Mutations in a minibinder against a Limosilactobacillus JAB domain-containing protein

The target was a JAB domain-containing protein from Limosilactobacillus, possibly a single domain of it.

Target sequence: MFLDVSSNRYQTLIRTYFNDEPNLAEQIFKLAPTAAEFRQLSTREIKYLKNLSTERMGRFLDAVQIGEFIVKSPHDLYGHAYSSTLVGQALLEEYAGDQQESVTILCTDVHNEIIAKQRLFIGGQSQCSLFPDQIFRYAIKNCATGVIVVHNHPSGSIEPSDNDLQMCRRIDQAGNTIGIHLLDFLIVGSGSYYSWREDTLDL

Starting binder: DVSLRREADEKNGRPRRKYELTKRDGDRSYRLKIAVAKNFDGYMVRLRVEDDDGRGFVDTFYDRIDDIELFLAVAFYAFLNS

Modelled complex:
Amino acid sequence: MFLDVSSNRYQTLIRTYFNDEPNLAEQIFKLAPTAAEFRQLSTREIKYLKNLSTERMGRFLDAVQIGEFIVKSPHDLYGHAYSSTLVGQALLEEYAGDQQESVTILCTDVHNEIIAKQRLFIGGQSQCSLFPDQIFRYAIKNCATGVIVVHNHPSGSIEPSDNDLQMCRRIDQAGNTIGIHLLDFLIVGSGSYYSWREDTLDL
Amino acid sequence: DVSLRREADEKNGRPRRKYELTKRDGDRSYRLKIAVAKNFDGYMVRLRVEDDDGRGFVDTFYDRIDDIELFLAVAFYAFLNS
């Protein structure tokens, strides 16, 4: 059974789940009439819902968390040759709904096979806090010959900012000196990704 | 019937060259399209083969190509004799 998540579908599914206790469904809709608003519920609002029915509402909220975990489960990229399509699609799914900017470093061997991956969360104020030394320390530790840098935009936009491009240039220049080369720079947004390599080699 | 078009430009701060080689095979024509940009330890290349309608049969990226002239020679030869 495929779930088609829309405003009408959201309420129908929840009413179906609580068909023997429709008041619990209506209490959810008072706080969150849409799925988007449900994602924004505060800890206090979640506690209020649980207090209406500790067992029944608690089980519902646990099922929602299980669903989120399943959707966000990391993809296995190790052993695969780098492909902007493979990595872009995997990280779109992994980062779906994330509200915090991050940078992910992928390391490759001489055959461009992915051998290591590490996600770093960027502090709230500055993309500039990530410097090439953090990337290349990780790459050297893993005996990498190439790196791919992936940046997510919680806004959903895939357009590189001036800061993104500046970061890319710094990593590119440092890699040239160290002998561990930047193979690609990706930006992951909402439902799509940007690849610097795809853009540079567009036909 | 074979024609070659080439151009040079710059993209994302890198000098870039493009090649388009067209051949006829009966009533159909095919195009080999190649984009090349210099990277630090070699060239990065995209190679695409498409038909009259623009549908691609091959579309592949290559990294760390050391001898770009040999790569191009082999790619052109393979395309023309395919």

All structures and outcomes described here were computed predictions, and none was measured in an experiment.

The first step was N12I+D41H, whose predicted affinity came out far behind that of the starting design. In the binder's loops, N12 had rested on target W196 and hydrogen-bonded to target D199 and T200, while D41 had hydrogen-bonded to target H181. The variant could not be placed reliably on the target. Isoleucine cannot make asparagine's side-chain hydrogen bonds, but either mutation could have been responsible.

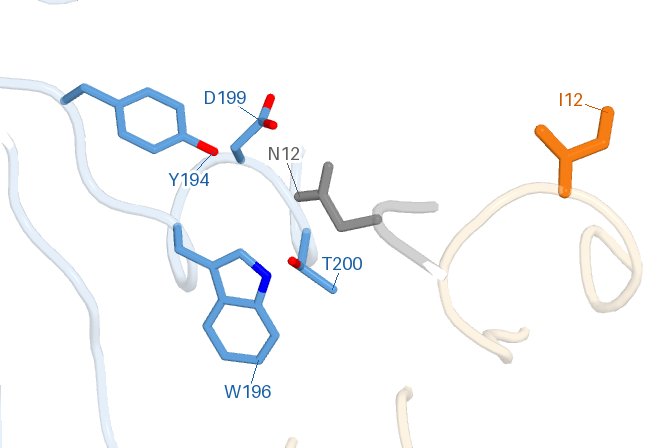
N12I laid onto the earlier pose, with the old side chain gray, the new one orange, and target Y194, W196, D199 and T200 blue. Throughout, dashed lines are the polar contacts of just the one model drawn; some don't hold up in repeat predictions, and the text doesn't count them.

With R14P+F40M, the binder was predicted to bind far less readily. Its R14, on the second strand, had formed a salt bridge with target D172 and lain against target W196, and its loop residue F40 had touched target N176 and H181. No dependable complex emerged. Proline removed the charge and probably disturbed the strand, though its effect was not separated from that of methionine.

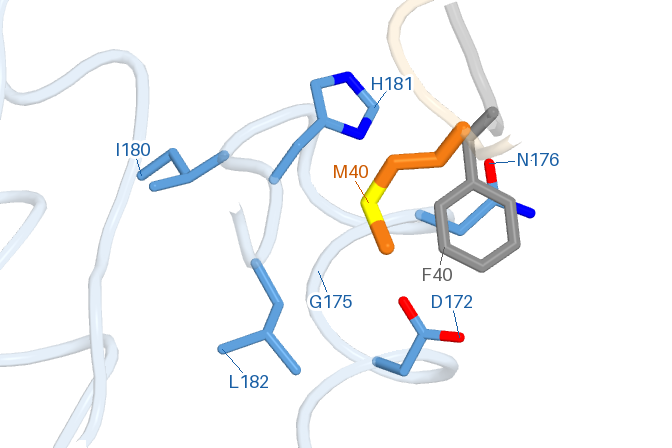
F40M laid onto the earlier pose, near target D172, N176 and H181.

The modelled outcome of R14P+D41L was a large loss of engagement. The binding position was again uncertain, and neither new side chain could reproduce the original polar links to target D172 and H181. Sharing R14P with the previous step made proline a likely cause, without clearing leucine.

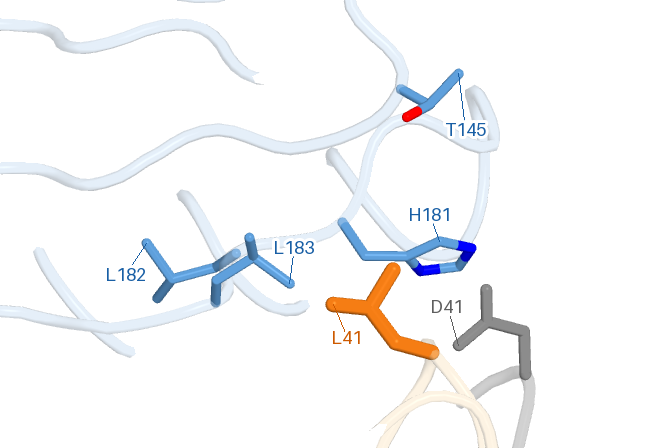
D41L laid onto the earlier pose, near target T145, H181 and L183.

The R14Y+A37V variant gave a gain in predicted affinity and became the current lead. Binder Y14 replaced the salt bridge to target D172 with a hydrogen bond and stayed against target W196. On the binder's third strand, V37 settled against target T200 and L201, which alanine had only grazed. Both mutations plausibly improved the fit, one with a polar-tipped ring and the other with a little more nonpolar bulk. The binder also gained hydrogen bonds from the G13 backbone to target R169 and from N39 to target D172, while giving up some contacts through K11, F40 and M44.

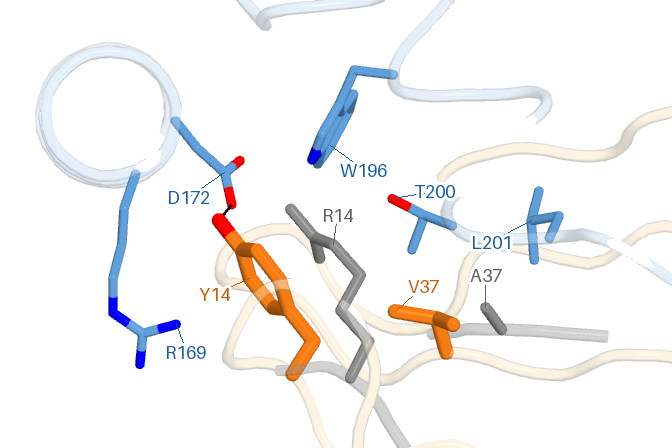
R14Y+A37V with target R169, D172, W196, T200 and L201.

F40N+F61W, applied to the current lead, yielded a looser predicted binder. Binder F40 had by now spread across target R169, D172, Q173 and N176, whereas asparagine reached only N176. On the binder's fifth strand, W61 kept target R197 but lost E198 and L201 despite its larger ring. Binder N39 also let go of target D172, so reduced contact at either site could have explained the loss.

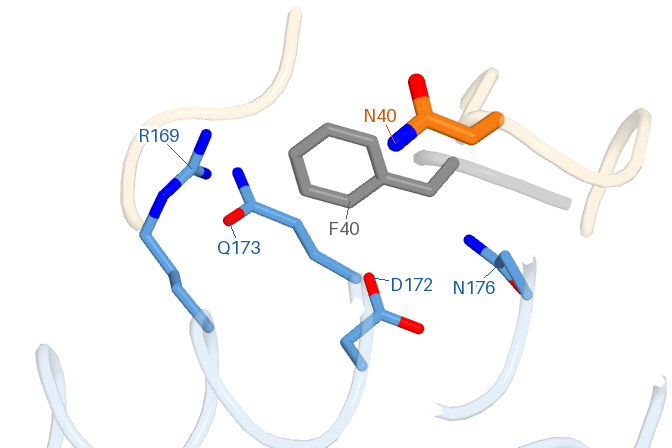
F40N beside target R169, D172, Q173 and N176.

The predicted affinity of R16K+K18A, set against the current lead, came out about even, and the pair was not kept. Alanine gave up binder K18's contact with target L203 and its hydrogen bond to the target D202 backbone. Binder K16 took over that bond in place of arginine's bond to target T200, and both it and binder K11 formed salt bridges with D202. The neighbouring lysines appeared to compensate for the missing one.

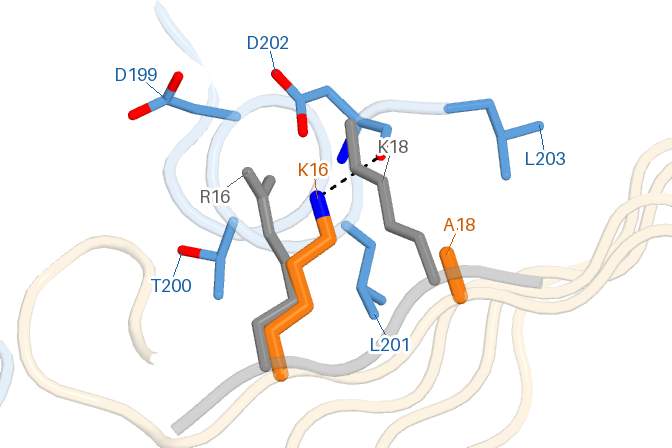
R16K+K18A beside target D199 through L203.

Carrying Y62R, the binder was expected to bind less readily. Its loop residue Y62 had only brushed target R197, and arginine found no stable partner. The cost may have been indirect, since binder G13 lost its hydrogen bond to target R169 and binder N39 lost its hold on target D172, although binder R64 gained a bond to target N112.

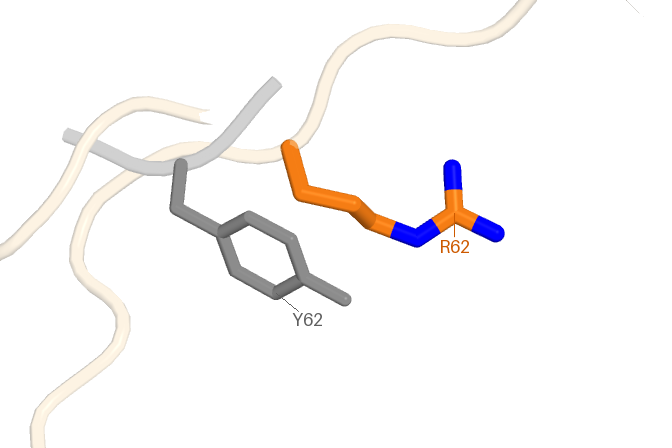
Y62R, with no target residue near enough to be drawn.

For F40L+R48V, the computed outcome was a loss of engagement. Binder L40 retained only target N176 from the patch that phenylalanine had covered, while V48, on the binder's fourth strand, still touched target L203. Binder N39 gained a hydrogen bond to target N176 but no longer lay against target D172, and the bond from binder G13 to target R169 disappeared. A weaker grip on that target helix was a plausible cause.

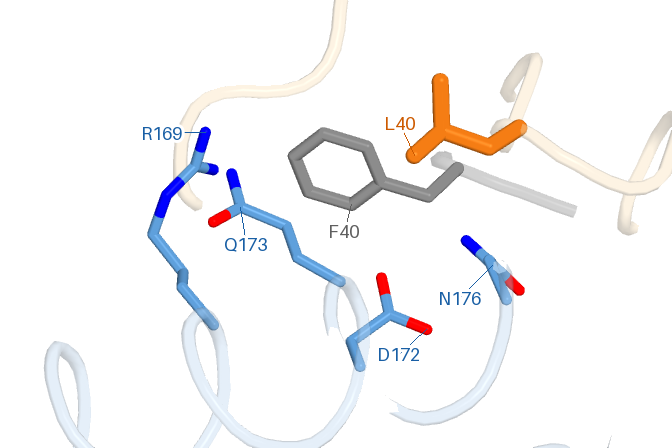
F40L beside target R169, D172, Q173 and N176.

The F40W+R46A variant showed a large loss in predicted affinity. The binder adopted a different pose, with W40 against target H181 and L183, away from the helix that F40 had covered. Binder A46 still touched target L201 and L203, as arginine had. Either the bulkier ring or the shortened fourth-strand side chain could have prompted the shift.

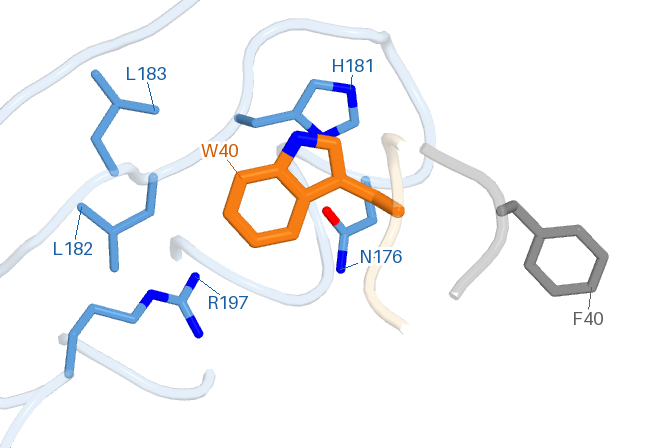
F40W with the old binder laid onto the new pose, near target N176, H181 and L183.

A35W, applied alone, yielded a far looser binder in the prediction. Binder A35, on the third strand, had sat against target L201, and with tryptophan there was no credible placement. The simplest inference was that the strand lay too close to the target to accommodate so large a ring.

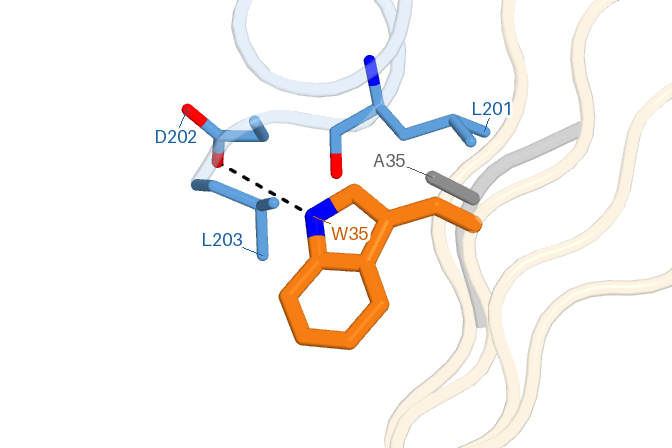
A35W beside target L201, D202 and L203.

The computed affinity of F40H+R46Y fell far behind that of the current lead. Binder F40 had covered the target helix from R169 to N176, and binder R46 had lain along target L201 and L203. The variant put a more polar ring at one site and a rigid ring in place of a flexible chain at the other, but without a trustworthy pose the cause stayed unresolved.

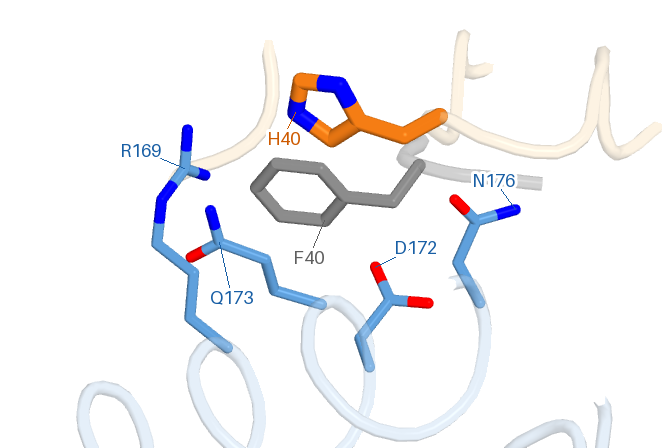
F40H laid onto the earlier pose, beside target R169, D172, Q173 and N176.

With I34V, the binder was predicted to bind about as before, and the mutation was not carried forward. Both side chains at this third-strand position only skimmed target L203, so removing a methyl group apparently mattered little to the interface.

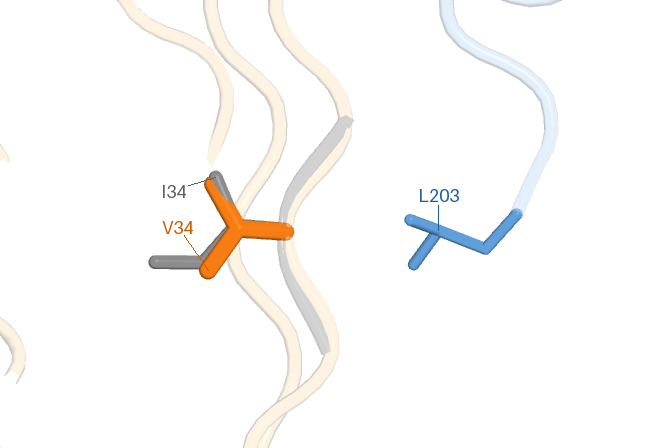
I34V with the old binder laid onto the new pose, near target L203.

The modelled outcome of D63N was improved engagement, and this variant became the current lead. Binder D63, in a loop, had formed a salt bridge with target R197. Asparagine held R197 through a hydrogen bond instead, and also lay against target L183 and bonded to its backbone. An amide can donate hydrogen bonds as well as accept them, which may have suited this site better than a negative charge. Binder M44 also regained contact with target T200.

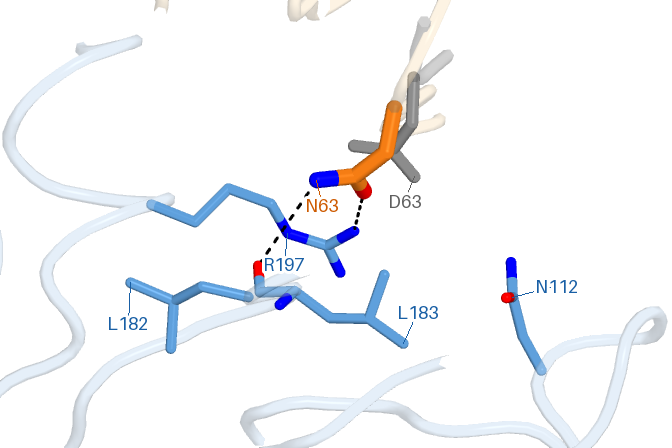
D63N among target N112, L182, L183 and R197.

The A35L+R46E variant brought a large drop in predicted affinity. Binder A35 and R46 had both touched target L201, and the variant had no reliable pose. Leucine may have crowded that site, or glutamate may have been repelled by the nearby target acids E198 and D202.

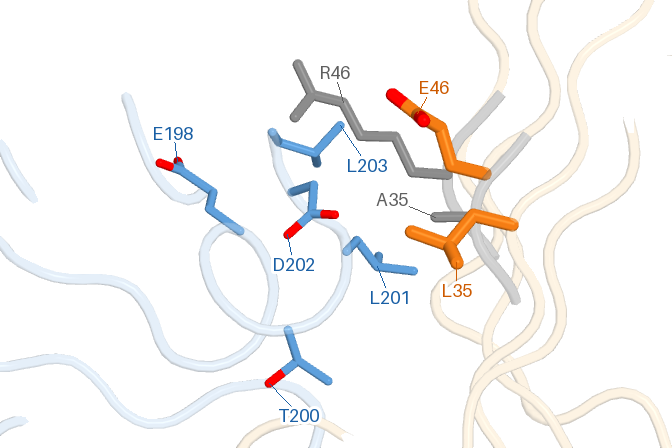
A35L+R46E beside target E198, L201, D202 and L203.

F40M+N63E, applied to the current lead, yielded a much looser predicted binder. Binder M40 kept only target N176 from the helical patch, and binder G13 lost its bond to target R169. Binder E63 restored a salt bridge to target R197 but gave up target L183. This agreed with a preference for the neutral amide, although methionine could have shared the blame.

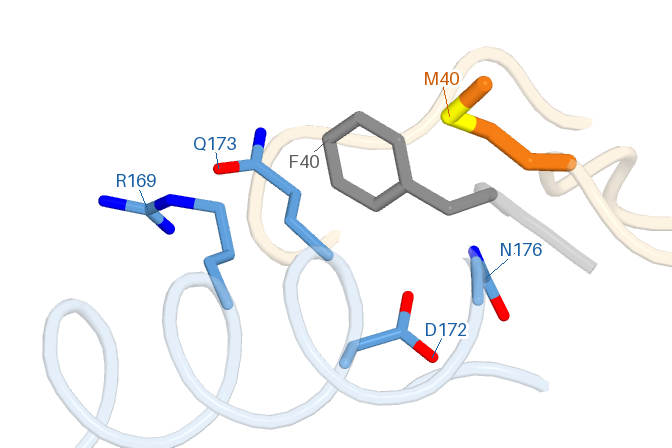
F40M beside target R169, D172, Q173 and N176.

The predicted affinity of F40G+R48K came out ahead, making this variant the current lead. Binder G40 scarcely reached target N176 and binder K48 scarcely reached target L203, so both made less contact than their predecessors, which did not explain the gain. Elsewhere, binder N39 gained a hydrogen bond to target N176, and binder Y14 and M44 picked up target T200 and R197 respectively, while binder K33, V37 and N39 lost some packing. Glycine may have let the loop settle differently, but its effect was not isolated from that of lysine.

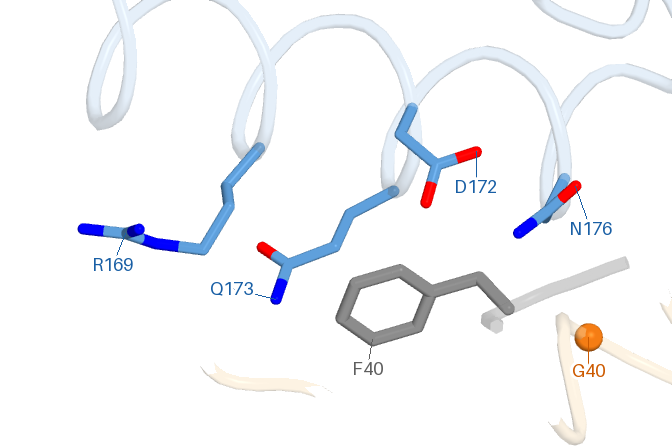
F40G beside target R169, D172, Q173 and N176.

The A35L+V37I variant gave a large loss in predicted affinity. Both enlarged binder side chains still met target L201, and L35 also reached target L203. However, binder M44 lost target W196 and R197, and binder R46 lost target E198 while gaining a bond to the L201 backbone. Extra bulk on the third strand seemed to lift the neighbouring strand away from the target helix.

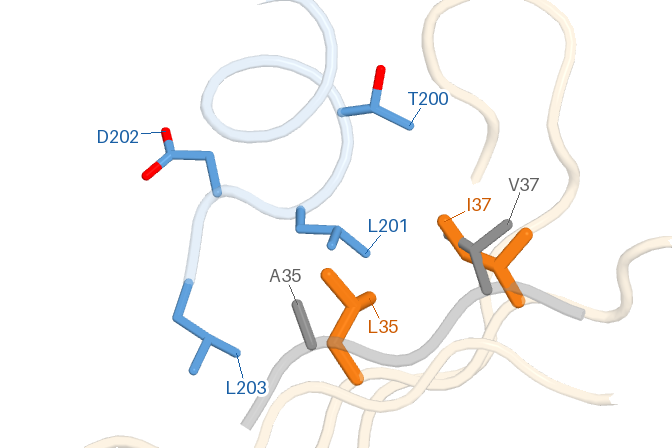
A35L+V37I beside target T200 through L203.

With the reversion Y14R, the binder was predicted to bind far less readily. Its Y14 had nestled against target R169, W196 and T200 while hydrogen-bonding to target D172, and arginine left no convincing pose. This single mutation showed that tyrosine mattered in the current lead, probably through both ring and hydroxyl. Arginine had been accommodated in the starting design, so the penalty may have depended on the intervening mutations.

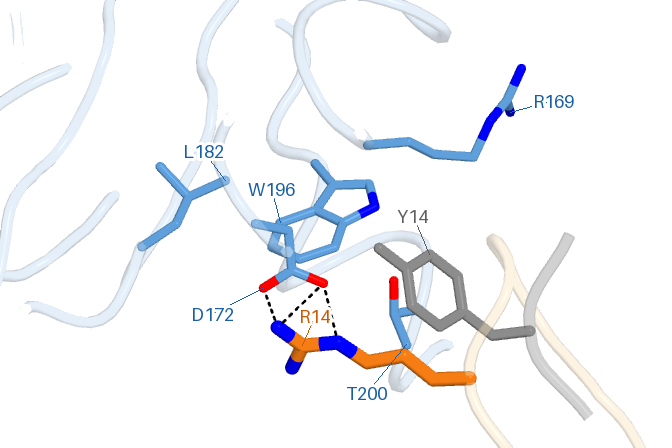
Y14R among target R169, D172, W196 and T200.

The best design overall carried R14Y+A37V+F40G+R48K+D63N. It had a confidently modelled interface and was predicted to bind far better than the starting design.

Final binder: DVSLRREADEKNGYPRRKYELTKRDGDRSYRLKIAVVKNGDGYMVRLKVEDDDGRGFVDTFYNRIDDIELFLAVAFYAFLNS

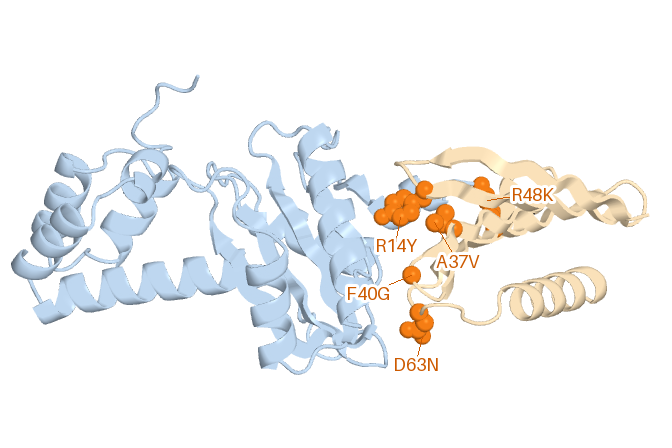
The whole final complex, with the target pale blue, the binder pale orange and the side chains that differ from the start as orange spheres.

The predictions favored a binder that covered the target from W196 to L203 while holding the helix bearing R169, D172 and N176. Tyrosine at binder position 14 bridged those surfaces. Around target L201, the favored binder residues were a small A35, a modest V37 and the long, flexible M44 and R46. Polar binder side chains completed the interface, with K11 pairing with target D199 and D202, N12 bonding to target D199 and T200, R16 to the T200 backbone, and N39 to target D172 and N176. Neutral asparagine was preferred at binder position 63, although in the final complex it bonded to target N112, leaving target R197 to binder residues 60 to 62 and target Y82 and L183 to binder Y62. Glycine at binder position 40 was favored together with lysine at 48.

The predictions argued against extra bulk at binder position 35, arginine at 62 and giving up tyrosine at 14. They also disfavored proline at binder position 14, substitutions of N12, D41, R46 or F61, and every replacement tried at 40 other than glycine, though that evidence came only from paired mutations.